# Side-chain choices for a minibinder against the motility quorum-sensing regulator

The surface covered by this binder was mostly one helix of the motility quorum-sensing regulator, the toxin partner of MqsA, from an unclassified Butyrivibrio. It offered a strip of hydrophobic side chains with polar and charged borders, flanked by an acidic loop.

Target sequence: MPDVLPPPADKWIVQSELIRIKLILDNPQNVTFAGERNKNMEFLAELGITPEGCFTYLRQMSYKNYLSGPTNDRDTDDKACIWEFGLVIECTNVYVKIKHLSDEGLLILSFHKAEKPFIFRFS

Starting sequence of the 65-residue binder: SSEPEQRQNFREMIREYRAISSRNGFDEGGDPEADAAMAAVDTASVDDLKRRMLRLIRKLQRAAQ

This is the structural model for those sequences.
Amino acid sequence: MPDVLPPPADKWIVQSELIRIKLILDNPQNVTFAGERNKNMEFLAELGITPEGCFTYLRQMSYKNYLSGPTNDRDTDDKACIWEFGLVIECTNVYVKIKHLSDEGLLILSFHKAEKPFIFRFS
Amino acid sequence: SSEPEQRQNFREMIREYRAISSRNGFDEGGDPEADAAMAAVDTASVDDLKRRMLRLIRKLQRAAQ
């Protein structure tokens, strides 16, 4: 069966989530970057930045960058914790996937070149 | 970040929270918790401001439930 996009979250929910992301990013010790994923580390190397170097881009996201979420983490049974965004960095489409580990903790699962065009939900 | 930068970030986050809340009509009758957080932004500890900001965010996100 073809995949069907879930309905988008309300804009104000996305905006509030972005506030929470910025709040957590101010405490980098609560942010884990999935360095075991080759695409992530290859892309950071291409940009010449560290994992903390990506926080500048994440802090500048708005609801217009929203692609999907909240959705469940299929690997862990965690509910409603995955959020996906699309960015443009130096003319490159960049796919961002973030998981909430708690109200105060984030896991950056994906920060790498997009493999397909984005479908932005608000513009 | 230096402490003045952190406090400026809290100020901006509280303003953003209020803009979202106001645009969606969630602040009819006022928002005393947000008022108190803004009044404390220069005097409360950074940890206290983080806790206050998390409570404001939780209130906003729970309004959808």
């Amino acid at each position: 069966m073809p995949d069907v996009l879930p309905p988008p979250a309300d804009k104000w929910i996305v905006q509030s989530e972005l506030i929470r992301i910025k709040l957590i990013l101010d405490n980098p010790q609560n942010v884990t970057f999935a360095g075991e994923r080759n695409k992530n580390m290859e892309f950071l190397a291409e940009l010449g930045i560290t994992p903390e170097g990506c926080f500048t881009y994440l802090r500048q996201m708005s609801y217009k960058n929203y692609l999907s979420g909240p959705t469940n983490d299929r690997d862990t049974d965690d509910k409603a914790c995955i959020w996906e965004f699309g960015l443009v960095i130096e003319c490159t489409n960049v796919y961002v996937k973030i998981k909430h580990l708690s109200d105060e903790g984030l896991l950056i699962l994906s920060f790498h070149k997009a493999e397909k065009p984005f479908i932005f939900r608000f513009s | 970040s230096s402490e003045p930068e952190q406090r400026q970030n809290f100020r901006e986050m509280i303003r953003e929270y209020r803009a979202i809340s106001s645009r969606n009509g969630f602040d009819e009758g006022g928002d005393p918790e947000a008022d108190a957080a803004m009044a404390a932004v220069d005097t409360a500890s950074v940890d206290d401001l983080k806790r206050r900001m998390l409570r404001l965010i939780r209130k906003l996100q729970r309004a959808a439930q």

The binder's first and third helices lay against target Trp12, Ile19 and Leu23. Around that strip, binder Glu16 and Arg58 formed salt bridges with target Lys22 and Asp103, respectively.

All structures were computed, and each verdict on binding is a prediction from a modeled interface rather than a measurement. Each mutant carried one replacement in the binder and was compared with the parent sequence, meaning the best design up to that point.

## 1. p.Asn9Trp

The p.Asn9Trp replacement in helix 1 was predicted to weaken binding greatly and was discarded. Asparagine had formed a hydrogen bond with target Asp26, whereas the mutant could not be placed reliably on the target. The bulky indole may have been hard to accommodate at this polar border.

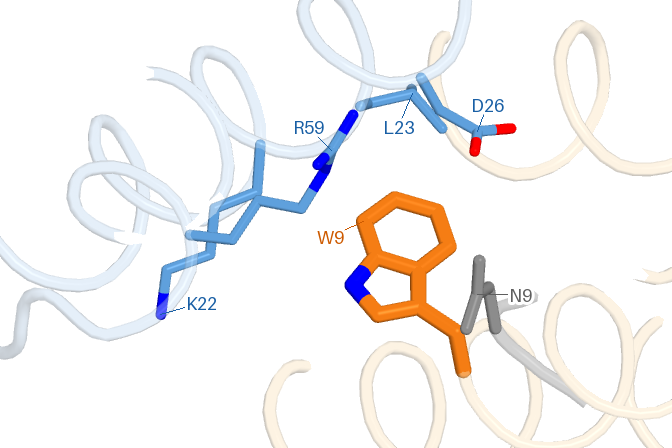
Binder p.Asn9Trp, with the old side chain in gray, the new one in orange, and target Lys22, Leu23, Asp26 and Arg59 in blue. These views use one predicted model apiece and draw its polar contacts as dashes; a bond that most other predictions lack is treated as absent in the text.

## 2. p.Asp42Pro

The loop replacement p.Asp42Pro was predicted to be beneficial and entered the parent sequence. Neither residue touched the target consistently, so contacts did not explain the gain. Proline restricts the backbone and may have steadied the loop leading into helix 3.

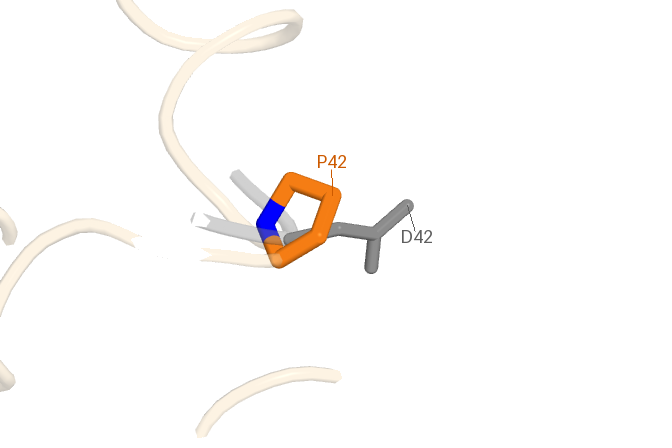
Binder p.Asp42Pro, with no target residue near enough to be drawn.

## 3. p.Phe26Leu

With p.Phe26Leu, the design was a poorer predicted binder, so phenylalanine stayed. Both side chains reached from a loop to rest against target Trp12. Leucine preserved the hydrophobic character, but its shorter, branched shape probably covered the flat indole less well.

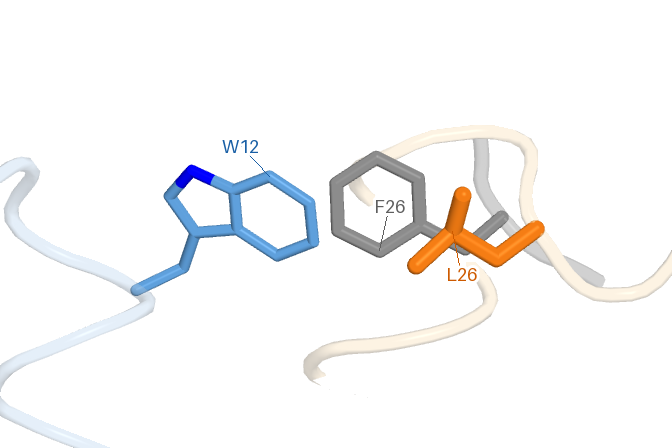
Binder p.Phe26Leu beside target Trp12.

## 4. p.Lys50Arg

In helix 3, p.Lys50Arg was predicted to strengthen binding and joined Pro42 in the parent sequence. Lysine had touched target Asn27 and formed a hydrogen bond with it. Arginine gave up that bond but lay against both target Asn27 and Leu23, while binder Gln61 lost its hydrogen bond to target Glu17. The longer side chain, with its flat guanidinium group, may have added enough packing to outweigh those losses.

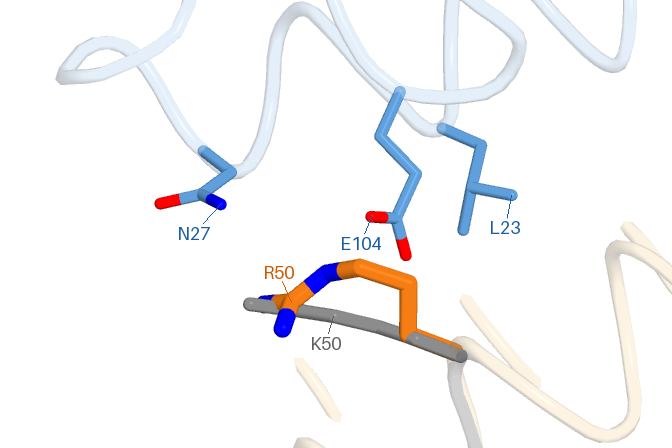
Binder p.Lys50Arg with target Leu23, Asn27 and Glu104.

## 5. p.Leu54Phe

The helix 3 replacement p.Leu54Phe was predicted to be neutral and was not adopted. Leucine had sat among target Arg20, Leu23, Asp103 and Glu104, and phenylalanine exchanged the Asp103 contact for one with target Ile24. Binder Gln61 regained its hydrogen bond to target Glu17, but binder Asn9 no longer packed against target Asp26, and binder Glu16 lost its salt bridge. These gains and losses apparently balanced.

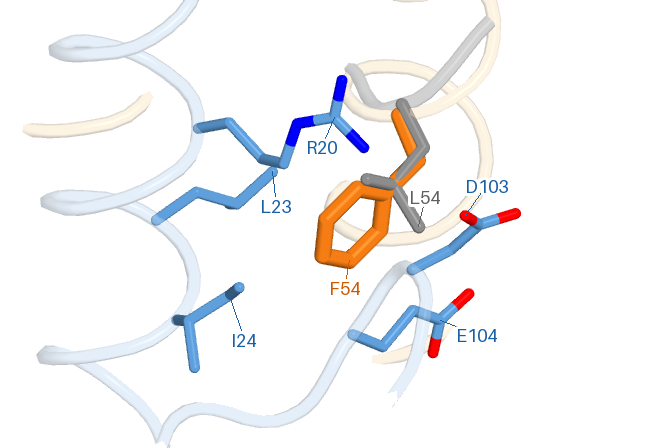
Binder p.Leu54Phe among target Arg20, Leu23, Ile24, Asp103 and Glu104.

## 6. p.Phe26Met

Predicted binding was essentially unchanged by p.Phe26Met, and the parent sequence was retained. Methionine met target Trp12 from the loop, as phenylalanine had. Since leucine had fared worse, reach and shape seemed to matter more than aromaticity: a flexible, unbranched chain can adapt to an indole face.

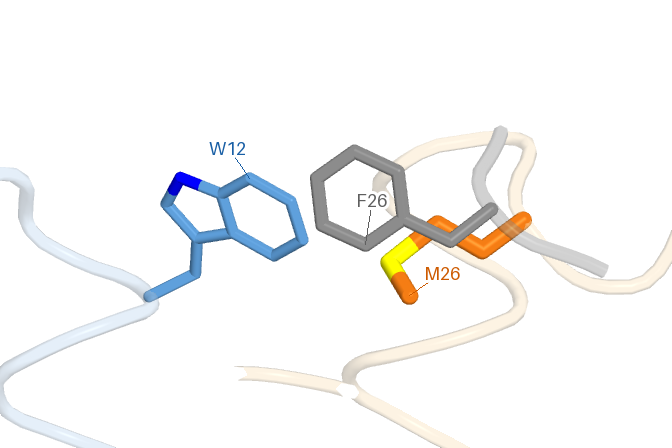
Binder p.Phe26Met next to target Trp12.

## 7. p.Gln61Glu

The calculation disfavored p.Gln61Glu, late in helix 3, and it was dropped. Glutamine had formed a hydrogen bond with target Ser16. In the mutant, the binder sat differently, with glutamate touching target Arg20 and Leu23 and forming a salt bridge to that arginine. The added charge may have drawn the binder into a less favorable arrangement, so a new salt bridge need not mean a better interface.

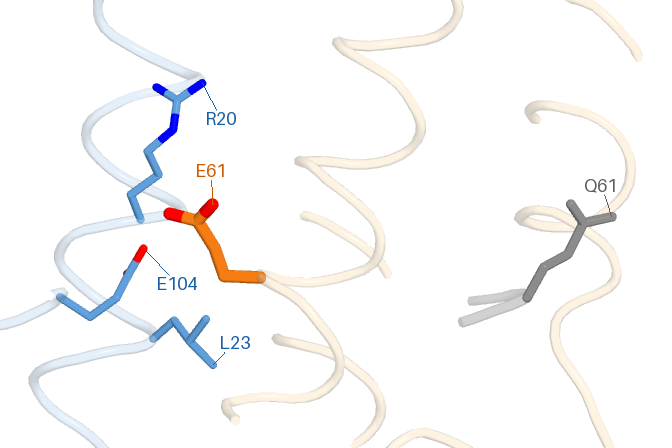
Binder p.Gln61Glu with target Arg20, Leu23 and Glu104, the old binder superposed on the new pose.

## 8. p.Glu16Leu

In helix 1, p.Glu16Leu was predicted to diminish binding sharply and was set aside. Glutamate had rested against target Ile19 while pairing with target Lys22. Leucine kept only the Ile19 contact. A plausible cost was the substitution of a nonpolar group for an acidic one beside the positively charged lysine.

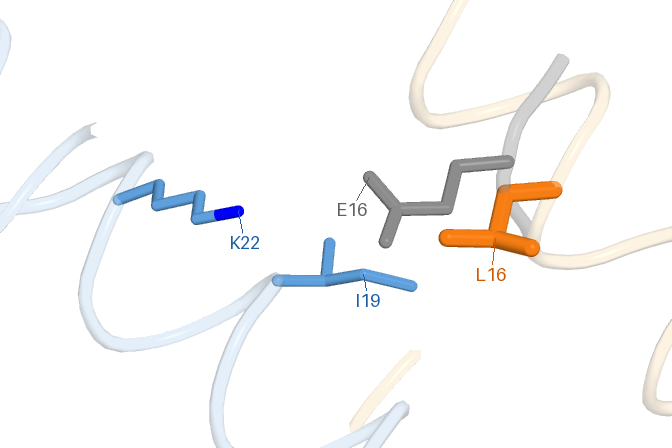
Binder p.Glu16Leu beside target Ile19 and Lys22.

## 9. p.Leu54Ala

The p.Leu54Ala mutant was a poorer predicted binder and went no further. Where leucine had reached target Arg20, Leu23, Asp103 and Glu104, alanine made no lasting contact, and the binder shifted position. A methyl group was probably too small to fill the space between the target's helix and acidic loop.

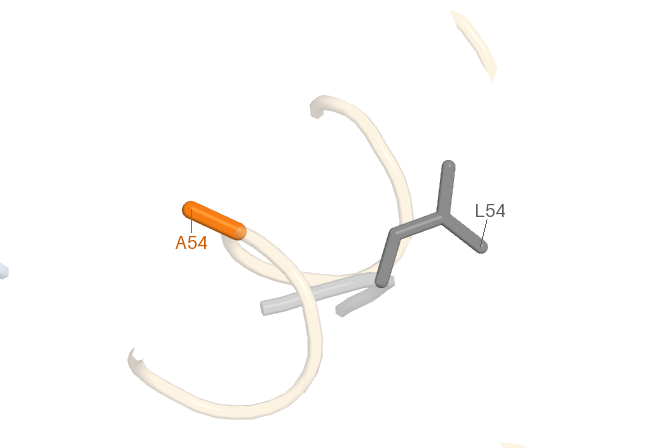
Binder p.Leu54Ala, with the old binder overlaid on the new pose and no target residue close enough to show.

## 10. p.Glu16Asp

The calculation neither favored nor disfavored p.Glu16Asp, leaving the parent sequence as it was. The shorter aspartate still touched target Ile19 but lost the salt bridge to target Lys22. Leucine had shown the same contacts with a much worse outcome, so the bridge itself appeared dispensable. Negative charge, or simply polarity, near the lysine was the likelier requirement.

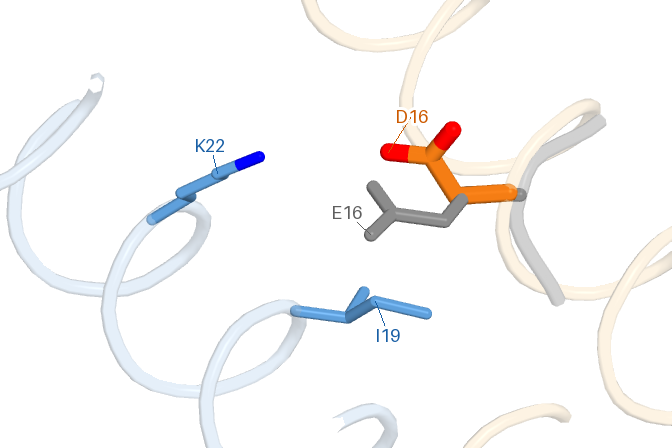
Binder p.Glu16Asp with target Ile19 and Lys22.

## 11. p.Met53His

The p.Met53His replacement in helix 3 was predicted to be strongly deleterious and was rejected. Histidine contacted target Leu23, as methionine had, while binder Glu16 lost its salt bridge to target Lys22. The aspartate mutant had tolerated losing that bridge, which suggested that the main problem here was a rigid, polar imidazole against the hydrophobic strip.

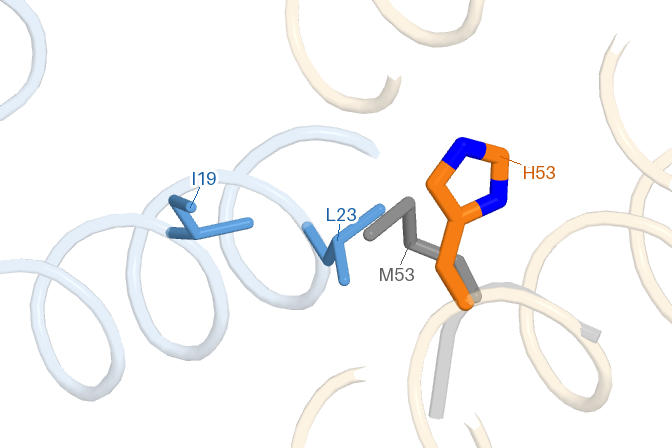
Binder p.Met53His near target Ile19 and Leu23.

## 12. p.Arg50Asn

Introducing p.Arg50Asn gave a far poorer predicted binder, so arginine remained. Its packing against target Leu23 and Asn27 disappeared, asparagine found no stable partner, and the binder settled in a different position. Asparagine presumably lacked the reach that both lysine and arginine had provided from helix 3.

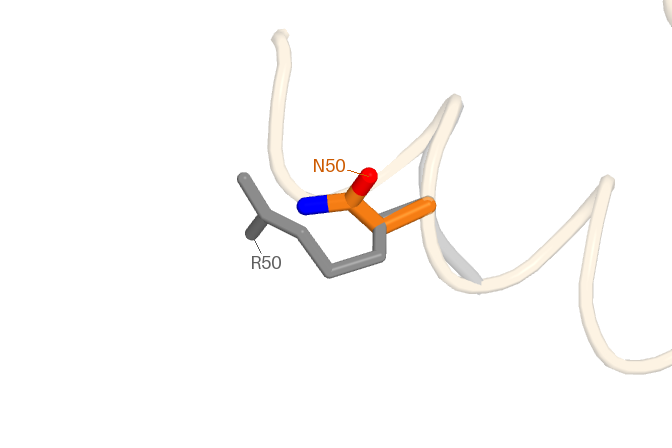
Binder p.Arg50Asn, with the old binder aligned to the new pose and no target residue within drawing distance.

## 13. p.Asn24Trp

At the end of helix 1, p.Asn24Trp was heavily disfavored by the calculation and was not kept. Asparagine had lain against target Trp12, but the new tryptophan made no persistent contact, and the binding arrangement changed. Although indole rings can stack, there may have been too little room where binder Ile20 and Phe26 already met target Trp12.

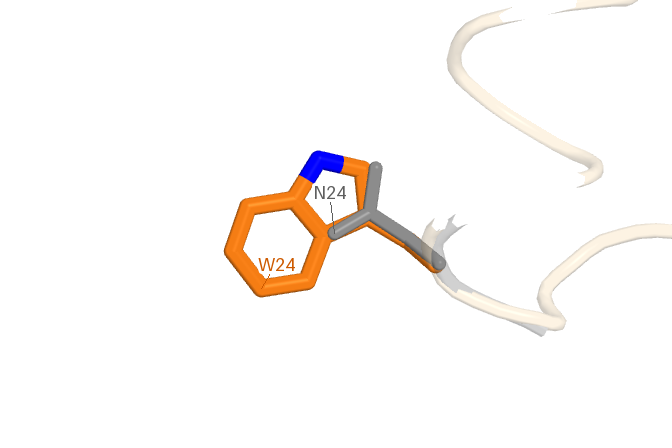
Binder p.Asn24Trp, with the old binder superposed on the new pose and no target residue near enough to appear.

## 14. p.Ile57Met

The p.Ile57Met replacement was predicted to weaken binding severely, and isoleucine was retained. From helix 3, isoleucine had fitted against target Ile19 and Arg20 at the center of the interface. The mutant yielded no trustworthy bound arrangement, so its contacts could not be assessed. Both residues are hydrophobic, which suggested that this site depended on isoleucine's compact, branched shape.

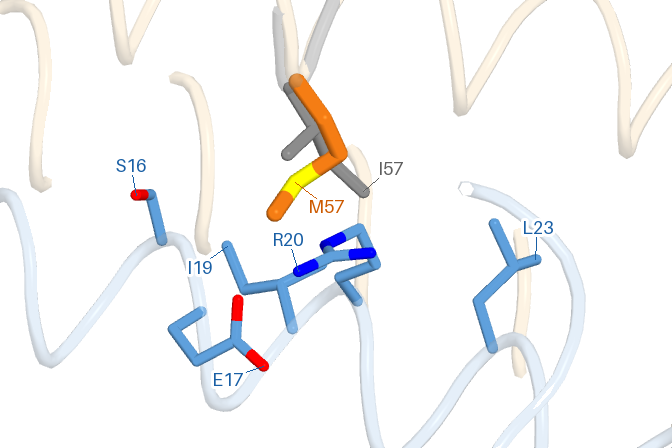
Binder p.Ile57Met laid onto the earlier design's pose, with target Ser16, Glu17, Ile19, Arg20 and Leu23.

## 15. p.Leu54Gln

The calculation strongly disfavored p.Leu54Gln, and the parent sequence stood. Glutamine maintained none of leucine's contacts with target Arg20, Leu23, Asp103 and Glu104. Together with the phenylalanine and alanine mutants, this pointed to a need for nonpolar bulk. Even charged target residues offer carbon atoms for a hydrophobic side chain to lean on.

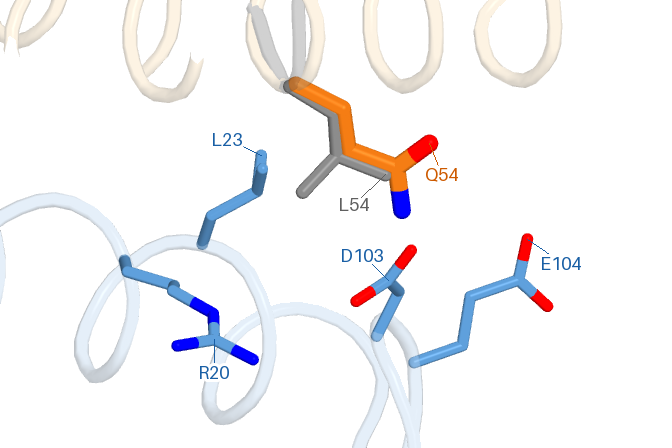
Binder p.Leu54Gln with target Arg20, Leu23, Asp103 and Glu104.

## 16. p.Glu16Tyr

The p.Glu16Tyr mutant was a much poorer predicted binder and was discarded. Glutamate had engaged target Ile19 and Lys22, but with tyrosine the binder's placement became uncertain. Lost charge and added bulk could both have contributed, consistent with aspartate being the only tolerated replacement tried here.

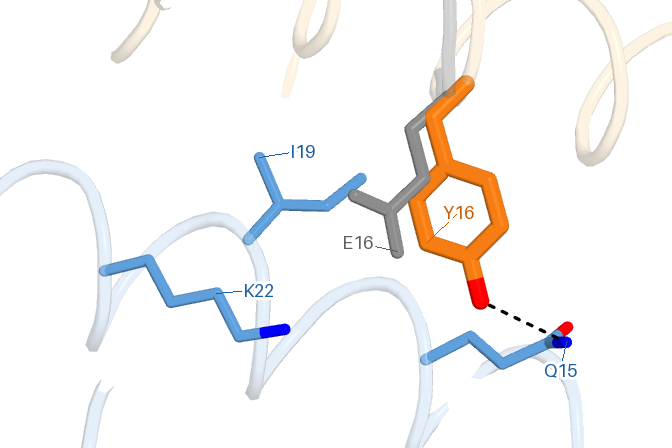
Binder p.Glu16Tyr near target Gln15, Ile19 and Lys22.

## 17. p.Met53Ile

In helix 3, p.Met53Ile was predicted to boost binding and was carried forward. Isoleucine kept methionine's contact with target Leu23, while contacts along binder helix 1 changed. Target Asp26 lost its hydrogen bond and packing with binder Asn9, gained both with binder Gln6, and also met binder Phe10. The salt bridge from binder Glu16 to target Lys22 was lost. Isoleucine, nonpolar unlike histidine and less flexible than methionine, may have seated the helices more snugly.

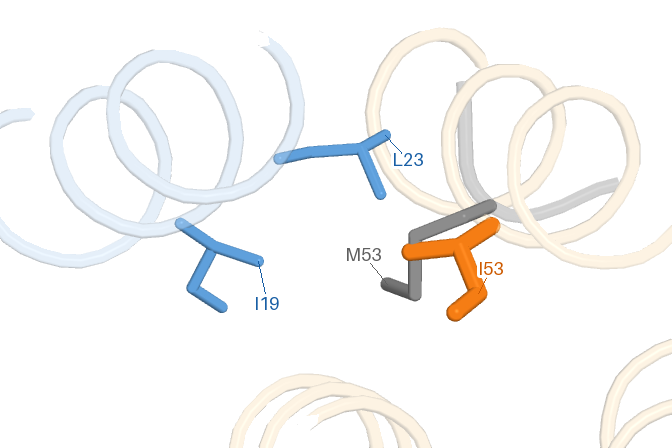
Binder p.Met53Ile beside target Ile19 and Leu23.

## The resulting design

The best design overall was p.Asp42Pro/p.Lys50Arg/p.Met53Ile, a far better predicted binder than the starting design.

Final sequence: SSEPEQRQNFREMIREYRAISSRNGFDEGGDPEADAAMAAVPTASVDDLRRRILRLIRKLQRAAQ

Its interface was modeled with confidence. Binder Arg50 lay against target Leu23, Asp26 and Asn27, forming a salt bridge with Asp26 and a hydrogen bond to that residue's backbone. Binder Gln61 formed hydrogen bonds with target Ser16 and Glu17.

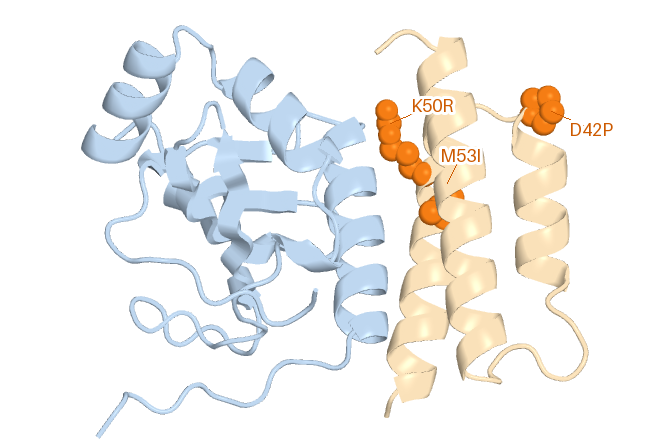
The whole final complex, with the target in pale blue, the binder in pale orange and the side chains that differ from the start as orange spheres.

## What this target wants from a binder

The predictions favored well-fitted hydrophobic side chains over target Ile19, Arg20 and Leu23: isoleucine at binder positions 53 and 57, and leucine or phenylalanine at 54. Beside target Trp12, they favored phenylalanine or methionine at binder position 26 and asparagine over tryptophan at 24. Binder Phe10, Met13, Ile20, Leu60 and Ala64 also covered the strip, and binder Arg58 paired with target Asp103, but these positions were never varied.

Along the borders, the predictions favored a binder with an acidic residue at 16, arginine at 50 and neutral glutamine at 61. Proline at 42 was favored without steady contact with the target.

They argued against polar residues at binder positions 53 and 54, short side chains at 50 and 54, large aromatics at 9, 16 and 24, leucine at 16 and glutamate at 61. Even leucine at 26 and methionine at 57 were disfavored, suggesting that this surface calls for matching shape as well as hydrophobicity.